Interviewer: The target is the copper resistance protein CopC from Malikia: MKIKQSIVAGLLGWIALAGTVSAHEYFAPNFVLFHPWAVASQDGQTDVPVYFTTREVEEGDRLLRAYSPIAESVAFVSADTQPLEGLELKAGDGEQFFATEPHLLLKGRKQDIHWGRNYPLVLVFEKAGMMNVSISVGTP

The starting design is a 63-residue minibinder: QYEYEDKVAEYTFSDDDFTVVFKAYSIKGGEDGEYAVVVTLKDKKTGKIIGQTTEVYWIIENQ

Computed backbone of the complex, before any changes:
């Protein structure tokens, strides 16, 4: 009763999570988010805007919450810094969320934000769910 | 491919819908102030973790 069989048992659960393939691109099922970025903080600046781009937005989505440990809170604001309840992602080829558009604002920064460094940012979308991104400082 | 050492900081955000925890770990061979950050998103209604990452780099400055 000796049977030598080399069977590779599939004991490993392989979870193929769709990870990011680029430092500048973050993939959701319904859109691509490009390049979250900020300018280095100036002395005395407590609030720091954060910008990003979307592409290939299939049926629209809404950014509901954002969080970063480098600030007391993350807000959504209009181009003239008026509070918004969220950011709308319109279906289409994509949008820029820069200084002249609705964008993010890190409120009450807890540390200096330095050129050439990355900082944590969590986004929660109505449809896409959680997206974990890095804020690139200096837009190179 | 960093090897984590000690947890050096933890930040929690909580609102009506979510709890978000950032855990920062020192890195073997990392530069001063450079950390690996693990983020956990929990749905407050169910208590379930609905998102988690294992690495985001963050520099924590001295006050």
């Amino acid at each position: 009763m000796k049977i030598k069989q080399s069977i590779v048992a599939g004991l490993l659960g392989w979870i193929a999570l769709a990870g990011t393939v680029s430092a500048h691109e973050y993939f959701a099922p319904n859109f691509v988010l490009f390049h979250p970025w900020a300018v280095a903080s100036q002395d005395g600046q407590t609030d720091v805007p954060v910008y990003f781009t979307t592409r290939e937005v299939e049926e629209g989505d809404r950014l509901l919450r954002a969080y970063s440990p480098i600030a007391e809170s993350v807000a959504f604001v209009s181009a003239d810094t008026q509070p918004l309840e969220g950011l709308e992602l319109k279906a289409g080829d994509g949008e820029q969320f820069f200084a002249t558009e609705p964008h993010l604002l890190l409120k009450g920064r807890k540390q200096d934000i330095h050129w050439g460094r990355n900082y944590p940012l969590v986004l929660v979308f109505e449809k896409a769910g959680m997206m974990n991104v890095s804020i690139s400082v200096g837009t190179p | 491919q960093y090897e984590y050492e000690d947890k050096v900081a933890e930040y929690t955000f909580s609102d009506d819908d979510f709890t978000v925890v950032f855990k920062a770990y020192s890195i073997k061979g990392g530069e001063d102030g450079e950390y690996a950050v693990v983020v956990t998103l929990k749905d407050k209604k169910t208590g379930k973790i609905i998102g988690q990452t294992t690495e985001v780099y963050w520099i924590i400055e001295n006050q």

Where do they meet?

Designer: Mostly along CopC's strands. Binder F13, F18, V20, F22, V39 and L41 cover a hydrophobic patch around target Y67, P69, P120, V122, V124 and M130. At its edges, binder D15 and D17 form salt bridges with target R65, and binder E61 with target R117. All structures and outcomes here are computed, and remain unverified by measurement.

Interviewer: What happens with D17→E, V20→M and V39→L?

Designer: The mutant scores about level, so the start remains the working design. Binder E17 still pairs with target R65, M20 reaches target V122, and L39 trades target M130 for N132. Longer side chains of similar chemistry seem tolerated.

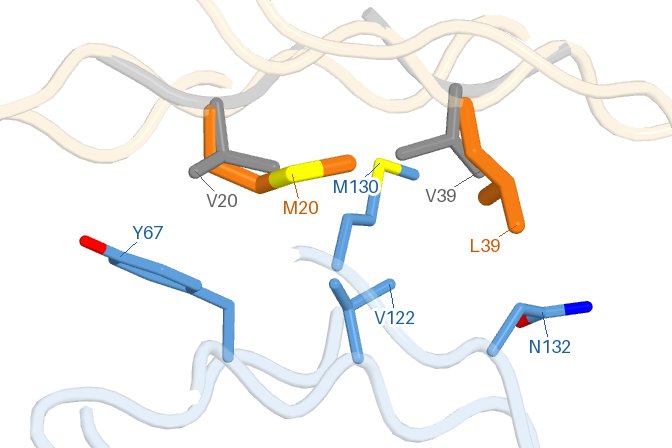
V39→L and V20→M, with old side chains gray and new ones orange, beside target Y67, V122, M130 and N132 in blue. In every panel, a dashed line is a polar contact in that particular model; only those that persist from model to model count as bonds in the text.

Interviewer: And F18→Y, F22→Q and E61→D?

Designer: That is a far poorer predicted binder, with no reliable placement. Binder F22 lay against target Y67, P69, P120 and V122, so a polar glutamine there is a plausible culprit.

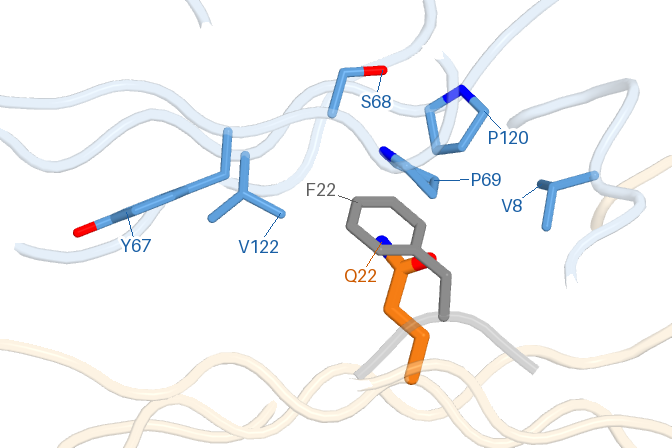
F22→Q near target Y67, P69, P120 and V122.

Interviewer: What about F18→L, F22→Y and V37→K?

Designer: It scores far below the working design. Its contacts are uncertain, but the mutations may push a hydroxyl and a charge onto the nonpolar surface around target P120.

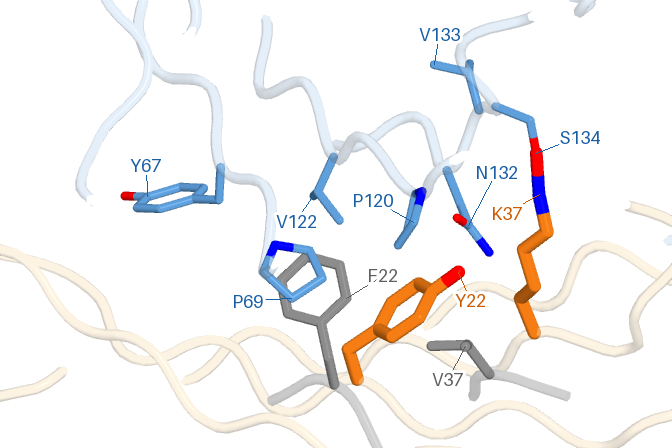
F22→Y and V37→K with target Y67, P69, P120 and V122.

Interviewer: D15→E, V39→Y and L41→V?

Designer: They come out far behind, without a dependable pose. Binder V39 and L41 shared target M130; enlarging one while shrinking the other may spoil that fit.

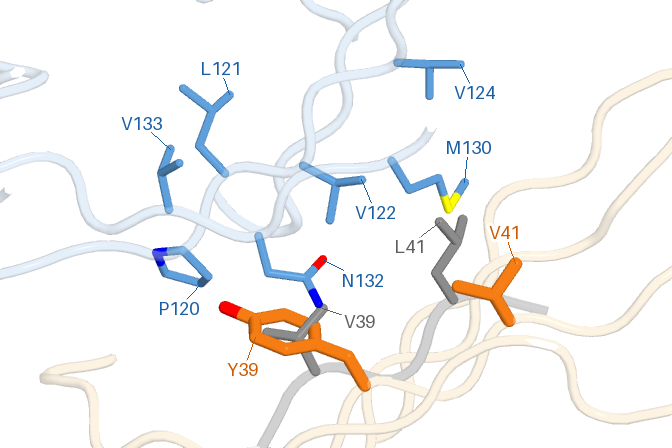
V39→Y and L41→V beside target V122, V124 and M130.

Interviewer: Suppose D15→E comes with V39→T, L41→Q and I59→V.

Designer: That is computed to be unfavorable. Binder E15 keeps the hydrogen bond to target Y67 but loses the salt bridge to R65. Polar T39 only grazes CopC, and Q41 gives up target V124, suggesting weaker hydrophobic cover. Binder V59 moves from target R117 to Y119.

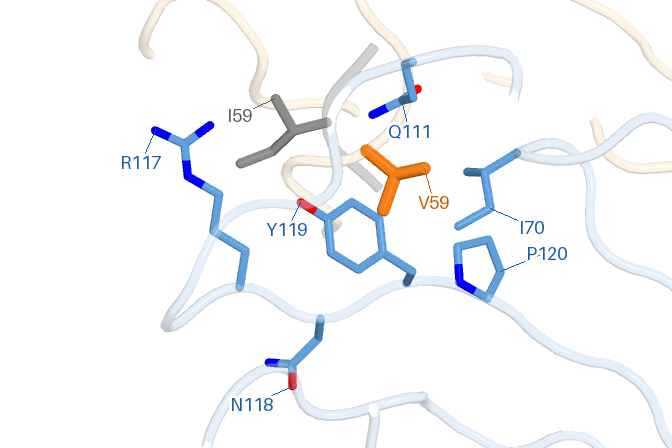
I59→V near target Q111, R117 and Y119.

Interviewer: How do D17→S, V20→S and G51→S fare?

Designer: They score below the working design. Binder S17 loses the bridge to target R65, and S20 sets a polar group against target Y67. Those costs probably outweigh S51's closer contact with target M130.

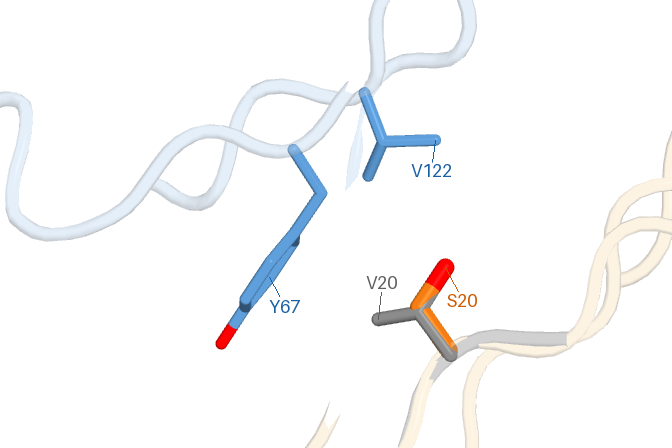
V20→S beside target Y67 and V122.

Interviewer: And D15→L, V20→A and F22→N?

Designer: A much poorer predicted binder, whose position is unresolved. It plausibly suffers from losing both an acid for target R65 and hydrophobic bulk over target Y67.

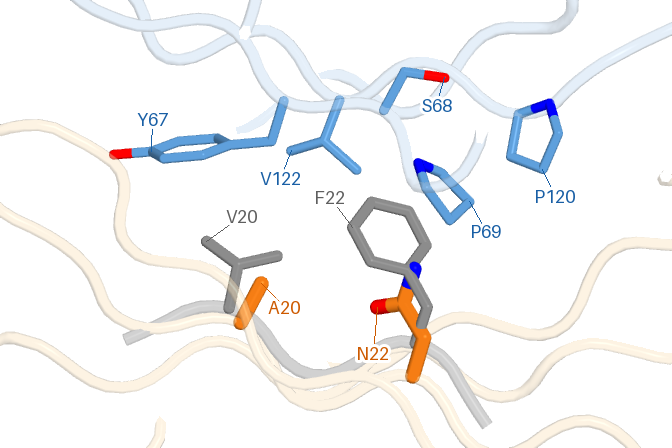
F22→N and V20→A, overlaid on the earlier pose, with target Y67, P69, P120 and V122.

Interviewer: What of Y11→E, D17→R, V37→A and L41→Y?

Designer: The mutant comes out behind. Binder R17 puts a positive charge beside target R65, and Y41 shifts from target V124 to V122. New salt bridges, from binder E11 to target K110 and binder D16 to target R65, apparently cannot compensate.

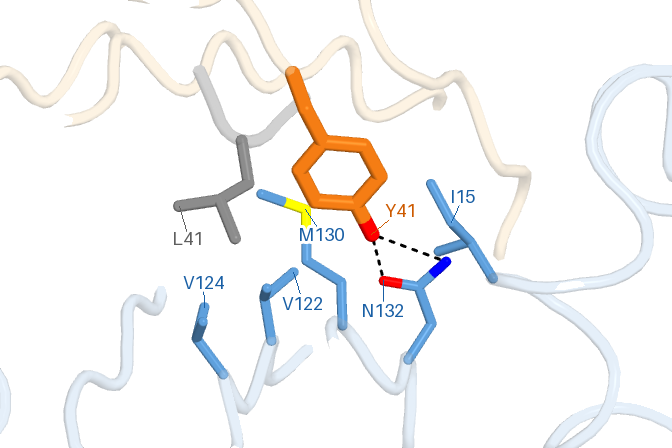
L41→Y near target V122, V124 and M130.

Interviewer: Q52→F, Y57→M and E61→H?

Designer: The prediction is essentially unchanged, and none is kept. Binder M57 rests on target P120, while H61 loses the bonds to target H114 and R117. Either those bonds matter little or the changes offset each other.

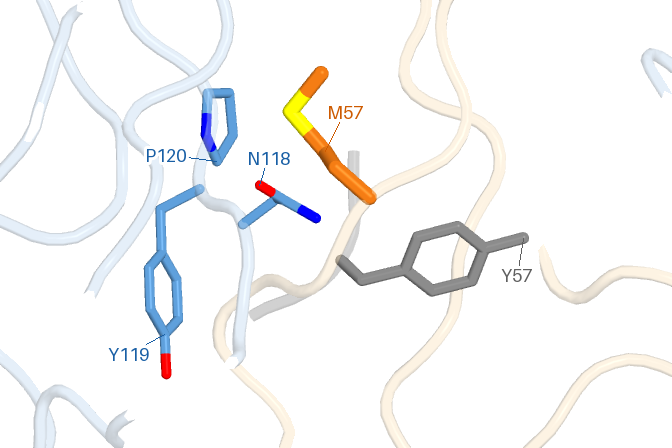
Y57→M beside target N118, Y119 and P120.

Interviewer: What about D16→E, T53→S and E55→N?

Designer: This mutant comes out ahead and becomes the working design. The longer E16 forms a salt bridge with target R65, S53 hydrogen-bonds to target N132, and N55 brushes that same strand. Better polar pairing may explain the gain, though no mutation is isolated.

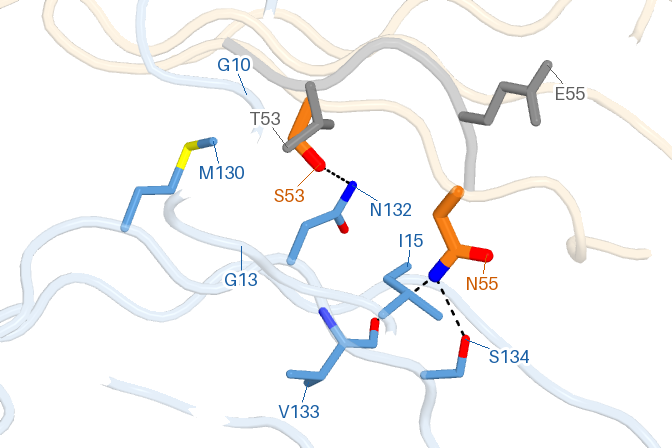
T53→S and E55→N with target M130, N132, V133 and S134.

Interviewer: And Y2→D, F18→I and Y57→R?

Designer: They score far below the working design. Binder I18 loses target V124, R57 lies on target S134, and E16's bridge disappears as the pose shifts. The F18 ring may help hold that edge in place.

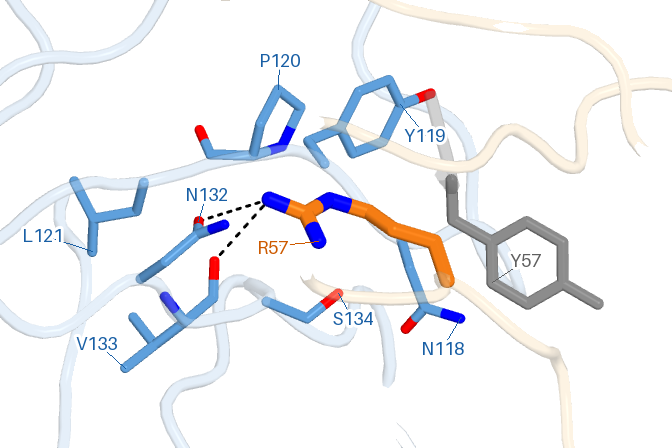
Y57→R near target N118, P120 and S134.

Interviewer: How about F13→M, F18→Y and L41→R?

Designer: That is computed to be strongly unfavorable. The three positions lose target P69, V124 and M130 respectively, and binder E16's bridge breaks. A hydroxyl and a charge probably suit this hydrophobic patch poorly.

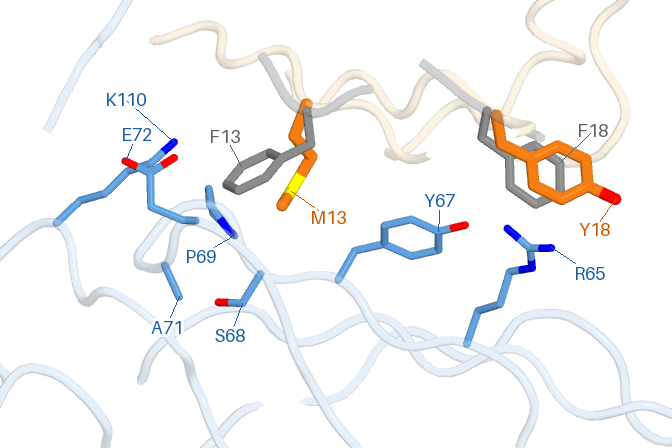
F13→M and F18→Y beside target R65, Y67, S68 and P69.

Interviewer: A24→F, I50→L and Y57→V?

Designer: A better predicted binder, and all three carry forward. Binder F24 reaches target P69 and P120, where alanine had no lasting contact; aromatic rings stack well on proline. V57 settles on target Y119 and P120, while L50 stays off the interface. In the shifted pose, binder S53 swaps its hydrogen bond with target N132 for one involving backbone, and binder W58 gains a backbone bond to target N118. The credit may be shared.

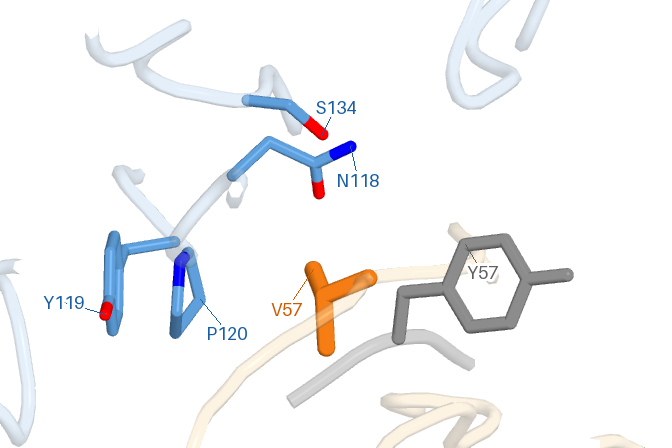
Y57→V with target N118, Y119 and P120.

Interviewer: What follows from D15→F, S53→M and I59→Q?

Designer: The mutant falls far behind and cannot be placed with confidence. It removes the acid that held target R65 and Y67, and methionine may crowd the strand at target N132.

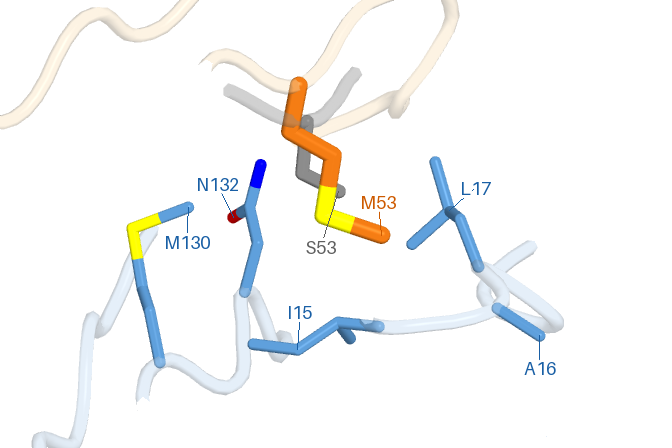
S53→M, overlaid on the earlier pose, near target M130 and N132.

Interviewer: And D32→P, G51→S, W58→N and E61→L?

Designer: This scores above the working design and replaces it. Binder N58 keeps the backbone bonds to target N118 and adds a hydrogen bond to R117, so a small amide seems to suit this polar edge. S51 meets target M130, and binder I59 gains target I70 and P120. Neither P32 nor L61 makes lasting contact. G51→S also appeared in a losing mutant, so its own worth is unclear.

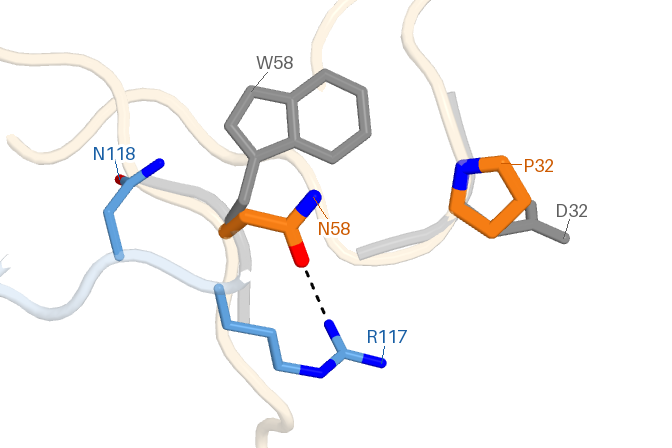
W58→N and D32→P with target R117 and N118.

Interviewer: What about F24→L, K28→D and S53→L?

Designer: They come out behind. Binder L24 no longer reaches target P69 and P120, the likeliest cost. L53 keeps its backbone bond to target N132, and D28 stays clear of CopC.

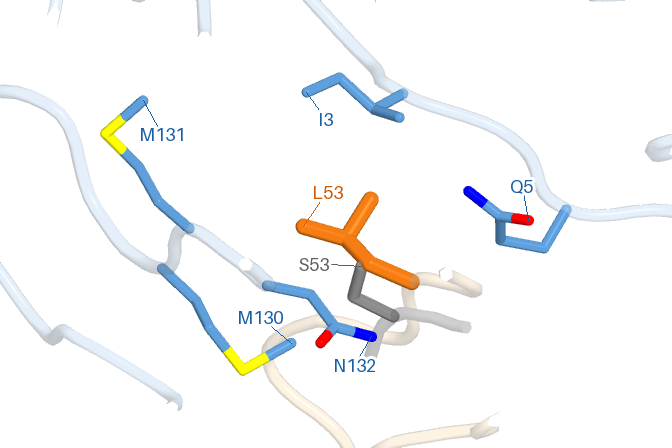
S53→L beside target M130, M131 and N132.

Interviewer: F22→L, L41→M and T54→H?

Designer: A poorer predicted binder. Binder L22 keeps target P69 and V122 but loses Y67 and P120, and binder N58 loses a bond to target N118. M41 and H54 retain their predecessors' contacts, which points toward the missing ring.

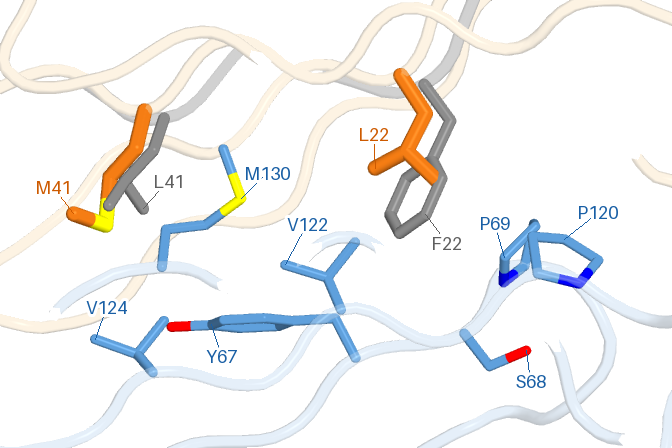
F22→L and L41→M with target Y67, P69, P120, V122, V124 and M130.

Interviewer: Which design is best overall?

Designer: The one carrying D16→E, A24→F, D32→P, I50→L, G51→S, T53→S, E55→N, Y57→V, W58→N and E61→L. It scores far above the start, with a confidently predicted interface: QYEYEDKVAEYTFSDEDFTVVFKFYSIKGGEPGEYAVVVTLKDKKTGKILSQSTNVVNIILNQ

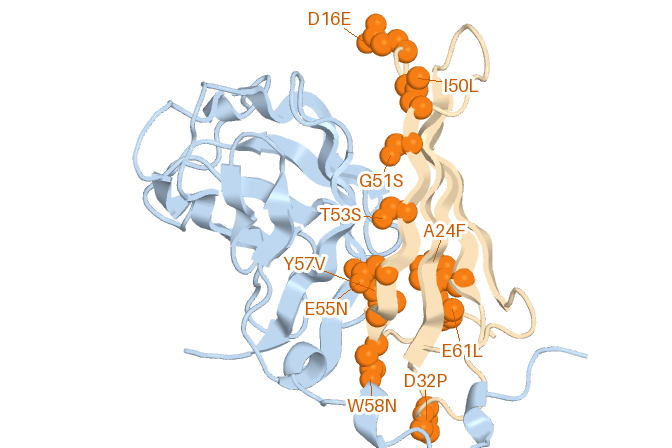
The final complex, with target pale blue, binder pale orange and side chains that differ from the start as orange spheres.

Interviewer: So what does CopC want from a binder?

Designer: The mutations came in groups, so single-position lessons are inferences. The predictions favor phenylalanines at binder 13, 18, 22 and 24, spread over target Y67, P69, P120 and V124. Aliphatic side chains at binder 20, 39 and 41 extend that cover to target M130, and V57 and I59 add packing on target P120.

At the rim, they favor aspartates at binder 15 and 17 facing target R65. Along the binder's fourth strand they favor small polar residues, with S53, N55 and N58 hydrogen-bonding to target N132, S134, R117 and N118, partly through backbone.

They disfavor mutants that replace binder F18 or F22, even with tyrosine, put polar or charged groups on the hydrophobic patch, add bulk at binder 53, or remove or reverse the negative charge facing target R65.